Side-chain changes in a minibinder against chorismate mutase

Target, chorismate mutase from a Gemmatimonadota bacterium: MVGRMSADPLPDSTAGAQERLEELRERIIAVDDEIIQLIGERQDLVLEIGRIKESLGLPILDPTREARVVRRVAERSRALGVDEELTRDVIWRIISSARQTQSQRSSSEPPPKPTEPSPEP

Starting binder, 82 residues: SRLARRIKRQLRELIRENRENPESAIAFVEYMKPTKESGVTVREFARMMRRALREVARELGLSPEELRRWEEQLERELRKLQ

In silico complex, binder last:
């Protein structure tokens, strides 16, 4: 007799199944909150990197580093069994959004809008 | 194809924002390159990328020099996939 260890019970009623669905939806909401938190933390880091680059007179655009970030995300996604196309799209959007902010700030006018995150992988 | 449409759409956005910075293609190629599961070969991908660049260059009115700079950068990145 193999497998006396219990697995998660399967719902055996409609009410049990509906309760399980609600529990799983609550867990997804918590995961979504963690994702948002991490995006915010990344934005803060990128902003600080941008400030340092400005103080040192370094160029903001760094396409070689951006490529390394994308490659690392793809490699980690494969290693973890996460959808690689999805994770590439996500990190590209984050990088592109911050690049747009940096491009607008580096145009000829003084920066009138503080606080937008600067992307830096 | 779906990948070809994605490439063109994303390349148009990239060039609009980075017209004078063809080095931006470095990260773009890494972003667009196909996964193993897609079944798309490097040769097919390269064809899609070259076609997209020609079409977007026409749509955005890139000068011959601008197009040459983007093509040179793109070819450097595509060679790395060999």
């Amino acid at each position: 007799m193999v497998g006396r260890m219990s697995a998660d019970p399967l719902p055996d009623s409609t009410a049990g199944a509906q309760e399980r669905l609600e529990e799983l939806r609550e867990r997804i909401i918590a995961v979504d909150d963690e994702i948002i938190q991490l995006i915010g933390e990344r934005q803060d880091l990128v902003l600080e990197i941008g400030r340092i680059k400005e103080s040192l007179g370094l160029p903001i655009l760094d396409p070689t580093r951006e490529a390394r970030v994308v490659r690392r995300v793809a490699e980690r996604s494969r290693a973890l069994g996460v959808d690689e196309e999805l994770t590439r799209d996500v990190i590209w959007r984050i990088i592109s959004s911050a690049r747009q902010t940096q491009s607008q700030r580096s145009s000829s006018e003084p920066p009138p809008k503080p606080t937008e995150p600067s992307p830096e992988p | 194809s779906r990948l070809a449409r994605r490439i063109k759409r994303q390349l148009r956005e990239l060039i609009r924002e980075n017209r004078e910075n063809p080095e931006s293609a470095i990260a773009f190629v890494e972003y667009m390159k196909p996964t193993k599961e897609s079944g798309v070969t490097v040769r097919e991908f390269a064809r899609m990328m070259r076609r997209a660049l020609r079409e977007v260059a026409r749509e955005l009115g890139l000068s011959p020099e601008e197009l040459r700079r983007w093509e040179e950068q793109l070819e450097r990145e595509l060679r790395k996939l060999q």

The site is largely helical. The binder's second helix lies against target Pro63, Glu66, Ala67, Val70 and Arg71 and reaches Arg88, Asp89 and Trp92. Its first helix also meets target Trp92, along with the acidic Glu85 and Asp89. All structures and outcomes here are model predictions, untested by experiment. Each step mutates the template, meaning the best design so far.

Step 1. What does Arg6Ile + Phe28His do? Binder Arg6 forms salt bridges with target Glu85 and Asp89, and binder Phe28 rests against target Trp92.

Result: Predicted binding is greatly reduced, and the binder cannot be placed reliably. Losing the positive charge or making the Trp92 contact more polar could each be responsible.

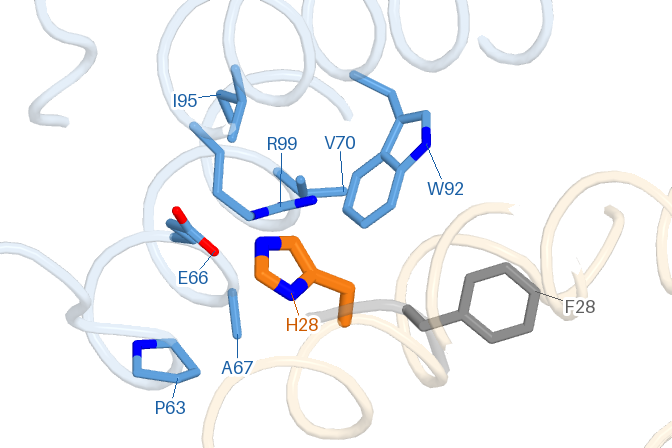
Phe28His overlaid on the earlier pose near target Val70, Trp92 and Ile95, with the old side chain gray, the new one orange and target residues blue. Dashes in these pictures mark polar contacts in a single prediction; some don't hold up in repeat predictions, and the text doesn't count them.

Step 2. How does Arg6Lys fare, exchanging one basic side chain for another opposite target Glu85 and Asp89?

Result: The modelled interface improves, and this becomes the template. Lys6 keeps the salt bridges, and binder Gln10 gains a hydrogen bond to target Trp92. The shorter lysine may let the first helix settle more comfortably.

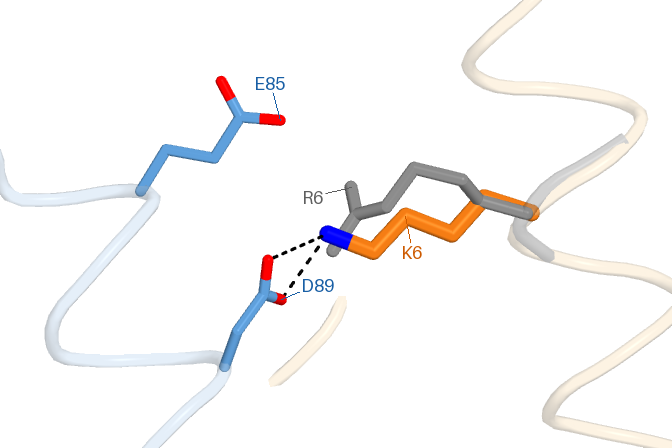
Arg6Lys beside target Glu85 and Asp89.

Step 3. What follows from Tyr31Asn + Lys33Arg? Binder Tyr31 lies against target Arg88, Asp89 and Trp92 and hydrogen-bonds to Asp89. Both it and the loop residue Lys33 have backbone hydrogen bonds with Arg88.

Result: This is expected to be a much weaker binder. The backbone bonds survive, and Asn31 touches target Val70 and Trp92 but loses Asp89. The missing tyrosine is the likelier cause, though this step cannot separate the mutations.

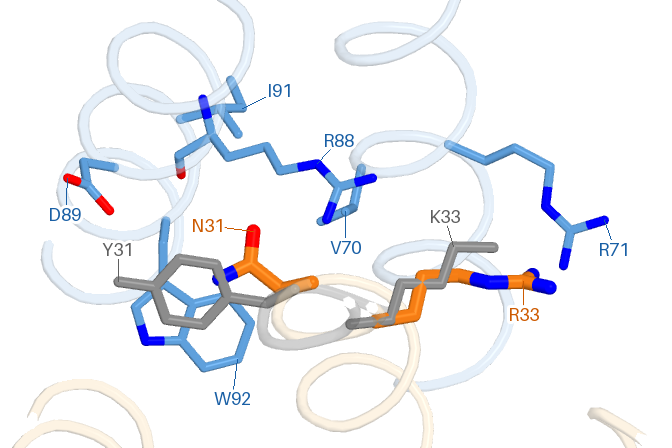
Tyr31Asn + Lys33Arg with target Val70, Arg88, Asp89 and Trp92.

Step 4. What happens with Met32Trp, at a second-helix position that only grazes target Arg88?

Result: The modelled interface deteriorates sharply, and no dependable binding arrangement emerges. The methionine's slight contact does not explain this. Perhaps the bulky indole disturbs the binder's own packing or its approach to the target.

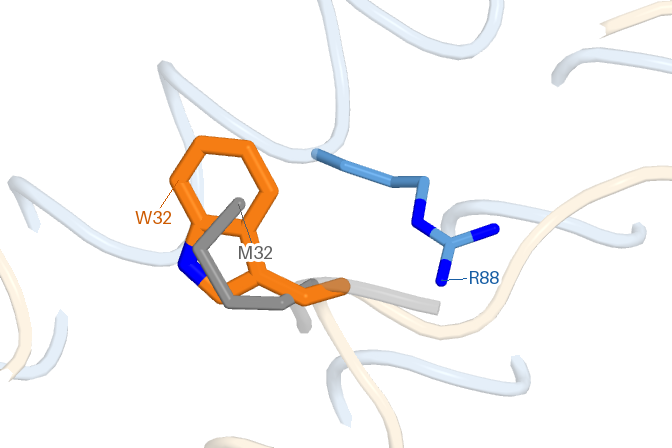
Met32Trp superimposed on the earlier pose, next to target Arg88.

Step 5. What is the effect of Lys6Arg + Glu23Gly? Binder Lys6 pairs with target Glu85 and Asp89, while Glu23, early in the second helix, leans on target Pro63.

Result: Predicted binding is reduced. Arg6 keeps the salt bridges, but Gly23 hardly reaches Pro63. Binder Gln10 loses its hydrogen bond to target Trp92, and binder Tyr31 its backbone bond with target Arg88. Undoing step 2 may be explanation enough, so the glycine's share is uncertain.

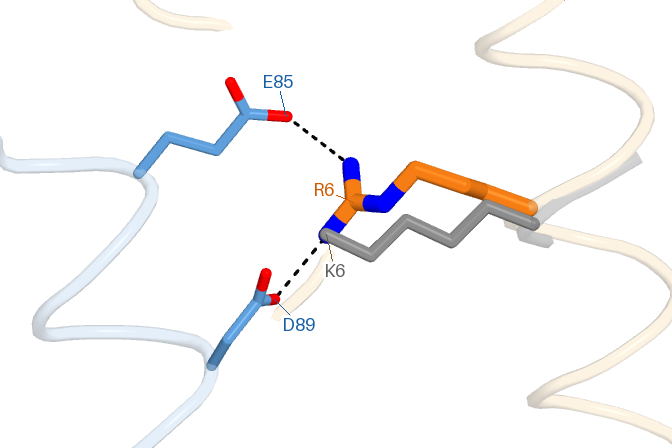
Lys6Arg facing target Glu85 and Asp89.

Step 6. How does Tyr31Leu compare, putting an aliphatic side chain where the tyrosine meets target Arg88, Asp89 and Trp92?

Result: A much weaker binder is predicted. Leu31 still touches Arg88 and Trp92 but has no hydrogen bond to Asp89, and binder Gln10 and Phe28 lose their contacts with Trp92. Hydrophobicity alone apparently cannot replace a flat ring tipped with a hydroxyl.

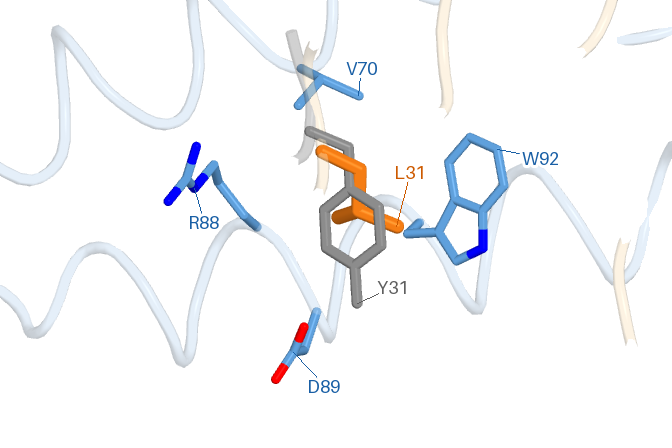
Tyr31Leu among target Val70, Arg88, Asp89 and Trp92.

Step 7. What does Ala27Lys do in the second helix, where the alanine sits against target Glu66, Ala67 and Trp92?

Result: Predicted binding falls steeply. Lys27 gains a salt bridge to Glu66 but comes close to the positive target Arg99, and binder Glu30 and Tyr31 lose backbone hydrogen bonds with target Arg88. Repulsion and crowding probably outweigh the new charge pair.

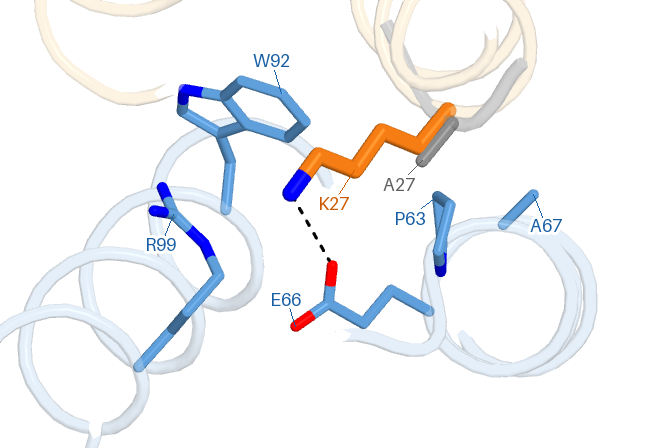
Ala27Lys with target Glu66, Ala67, Trp92 and Arg99.

Step 8. What about Tyr31Lys, which puts a positive charge in place of the ring that touches target Arg88, Asp89 and Trp92?

Result: The modelled interface is far poorer. Lys31 forms a salt bridge with Asp89 and touches Trp92, but leaves Arg88. The links from binder Arg2 to target Glu85 and from binder Gln10 to Trp92 also go. Charge pairing seems a poor substitute for the ring's broad packing.

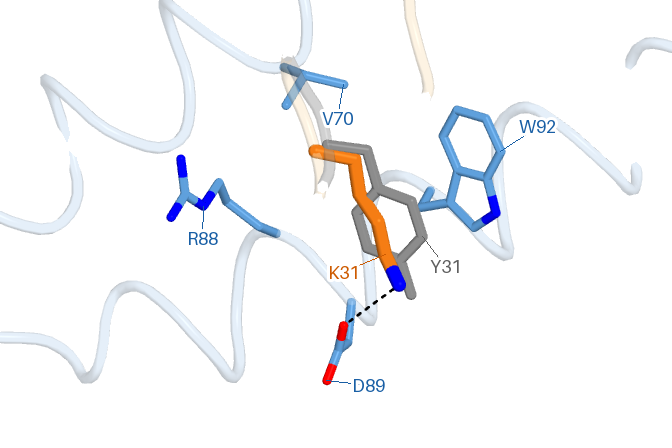
Tyr31Lys near target Val70, Arg88, Asp89 and Trp92.

Step 9. How does Glu30Asp fare? Binder Glu30 runs along target Ala67, Val70 and Arg71, with a salt bridge to Arg71 and a backbone hydrogen bond with Arg88.

Result: The variant is expected to be a weaker binder. Asp30 keeps the salt bridge but loses Ala67 and Arg88, and hydrogen bonds from binder Gln10 to target Trp92 and binder Glu17 to target Gln100 disappear. Since the charge is unchanged, glutamate's extra length probably matters.

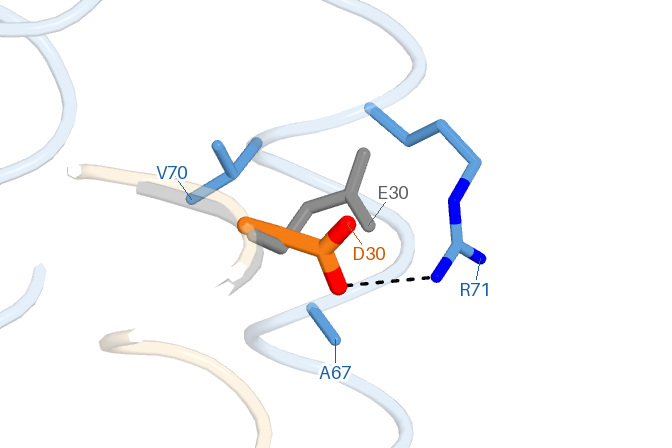
Glu30Asp alongside target Ala67, Val70 and Arg71.

Step 10. What comes of Ile26Ser + Tyr31Leu? Binder Ile26 rests on target Pro63, and Tyr31 on target Arg88, Asp89 and Trp92.

Result: Predicted binding is greatly reduced. Ser26 only skims target Pro63, Thr64 and Ala67, the losses of step 6 recur, and binder Arg2 parts from target Glu85. Tyr31Leu alone causes a large drop, so the serine's effect cannot be judged.

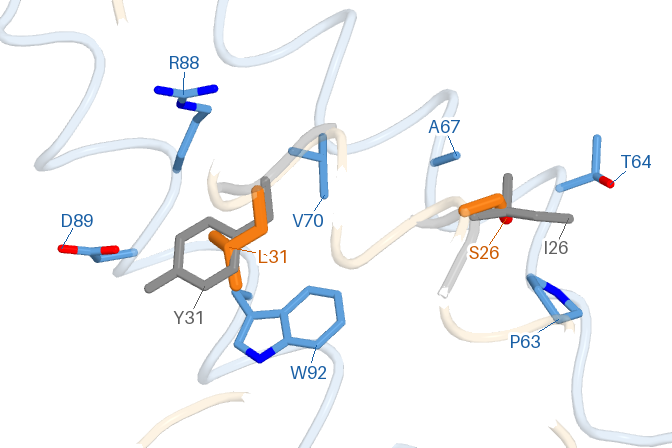
Ile26Ser + Tyr31Leu, with the old binder overlaid on the new pose, near target Pro63, Ala67, Asp89 and Trp92.

Step 11. What does Leu14Phe do, at a first-helix position in contact with target Trp92?

Result: This is expected to be a stronger binder, and Phe14 joins Lys6 in the template. The phenylalanine lies against Trp92, and binder Ile26 now also reaches target Ala67. An aromatic ring plausibly fits the indole better than leucine does. Binder Gln10 loses its hydrogen bond to Trp92, which suggests that bond is dispensable.

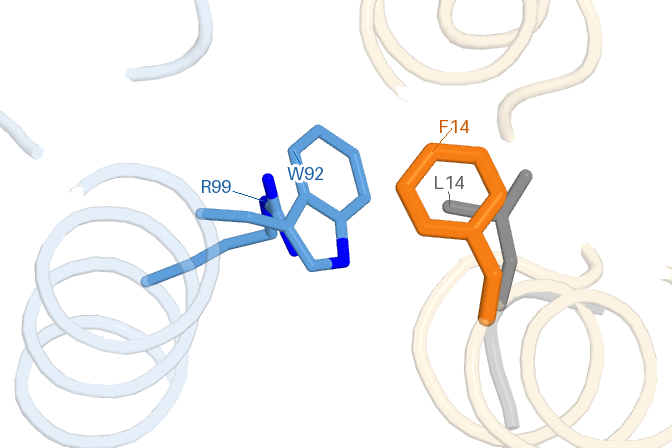
Leu14Phe with target Trp92 and Arg99.

Step 12. How does Tyr31Gln fare, with an amide replacing the side chain that meets target Arg88 and Trp92 and hydrogen-bonds to Asp89?

Result: The modelled interface deteriorates markedly. Yet Gln31 hydrogen-bonds to Asp89 and touches Arg88 and Trp92, and binder Glu13 gains a salt bridge to target Arg93. Packing against Asp89 is lost, but the contacts explain little otherwise. The ring's size and rigidity may be what is missing.

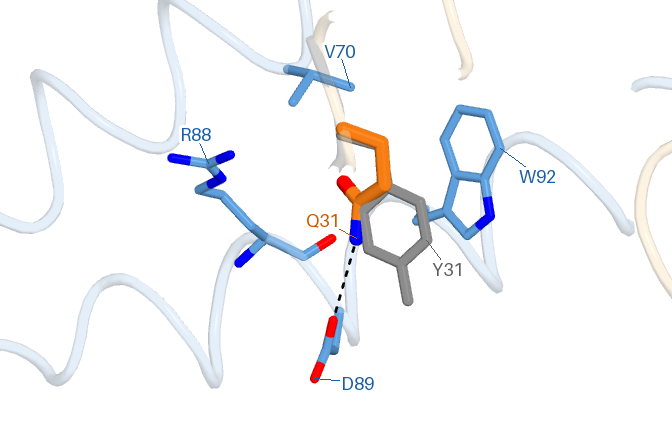
Tyr31Gln beside target Val70, Arg88, Asp89 and Trp92.

Step 13. What does Tyr31Leu do with Phe14 present? The template's tyrosine still contacts target Arg88, Asp89 and Trp92.

Result: Predicted binding is again much reduced. Leu31 loses Asp89, binder Phe28 leaves Trp92, and binder Ala27 leaves target Glu66. Binder Asn18 gains a hydrogen bond to target Arg99, while binder Lys33 nears the like-charged target Arg71. The ring at position 14 evidently cannot stand in for the one at 31.

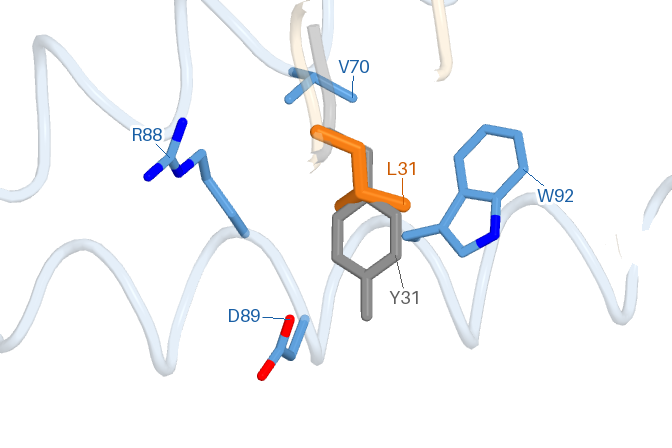
Tyr31Leu with target Val70, Arg88, Asp89 and Trp92.

Step 14. What happens with Lys6Glu, reversing the charge that pairs with target Glu85 and Asp89?

Result: A far weaker binder is expected, and its position on the target is uncertain. Repulsion between the acidic side chains is the likely cause, consistent with lysine and arginine both forming salt bridges here.

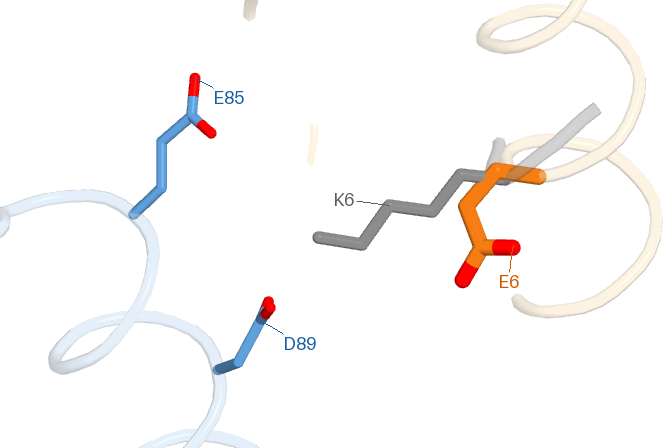
Lys6Glu with target Glu85 and Asp89.

Step 15. What is the effect of Glu71Leu, in the binder's fourth helix, where the glutamate has no lasting contact with the target?

Result: Predicted binding is essentially unchanged, and the mutation is not kept. Leu71 makes no stable contact either, presumably because it lies away from the interface.

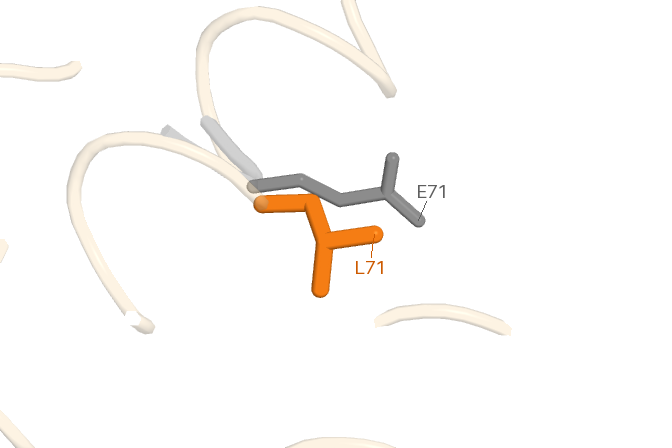
Glu71Leu, with no target residue near enough to draw.

Step 16. What does Asn18Leu + Glu72Arg do? Binder Asn18, in the first helix, just brushes target Arg99, and Glu72, in the fourth, has no consistent target contact.

Result: Predicted binding is improved, and both mutations enter the template. Leu18 nestles against target Leu61 and Arg99. Binder Glu17 now lies against target Arg99 and Gln100 and forms a salt bridge with Arg99. Arg72 makes no lasting contact, so hydrophobic packing by Leu18 is the likelier cause, although neither mutation is tested alone.

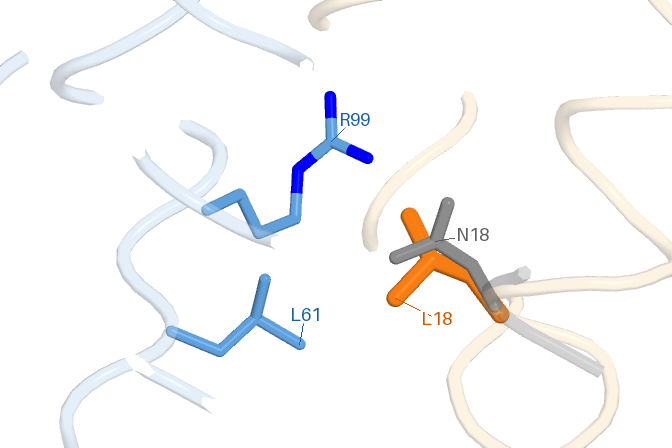
Asn18Leu next to target Leu61 and Arg99.

The best design overall carries Arg6Lys + Leu14Phe + Asn18Leu + Glu72Arg. Its interface is confidently modelled, and it is expected to be a much stronger binder than the starting design.

Final sequence: SRLARKIKRQLREFIRELRENPESAIAFVEYMKPTKESGVTVREFARMMRRALREVARELGLSPEELRRWERQLERELRKLQ

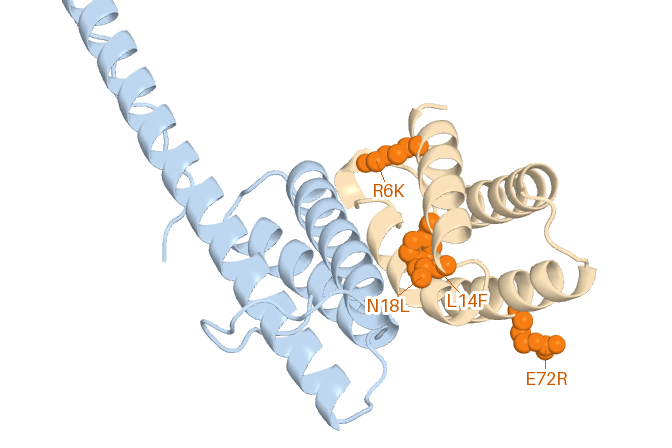
The final complex, with the target pale blue, the binder pale orange and side chains that differ from the start as orange spheres.

The predictions favor a binder that surrounds target Trp92 with aromatic side chains: Phe14, Phe28 and especially Tyr31, which also hydrogen-bonds to target Asp89. They favor a positive charge at binder position 6, lysine over arginine, facing target Glu85 and Asp89, and a glutamate at 30 to span target Ala67 and Arg71. A small residue suits position 27, and a leucine at 18 probably helps by covering target Leu61 and Arg99. In the binder, they argue against Asn, Leu, Lys or Gln at 31, an acid at 6, lysine at 27, aspartate at 30 and tryptophan at 32.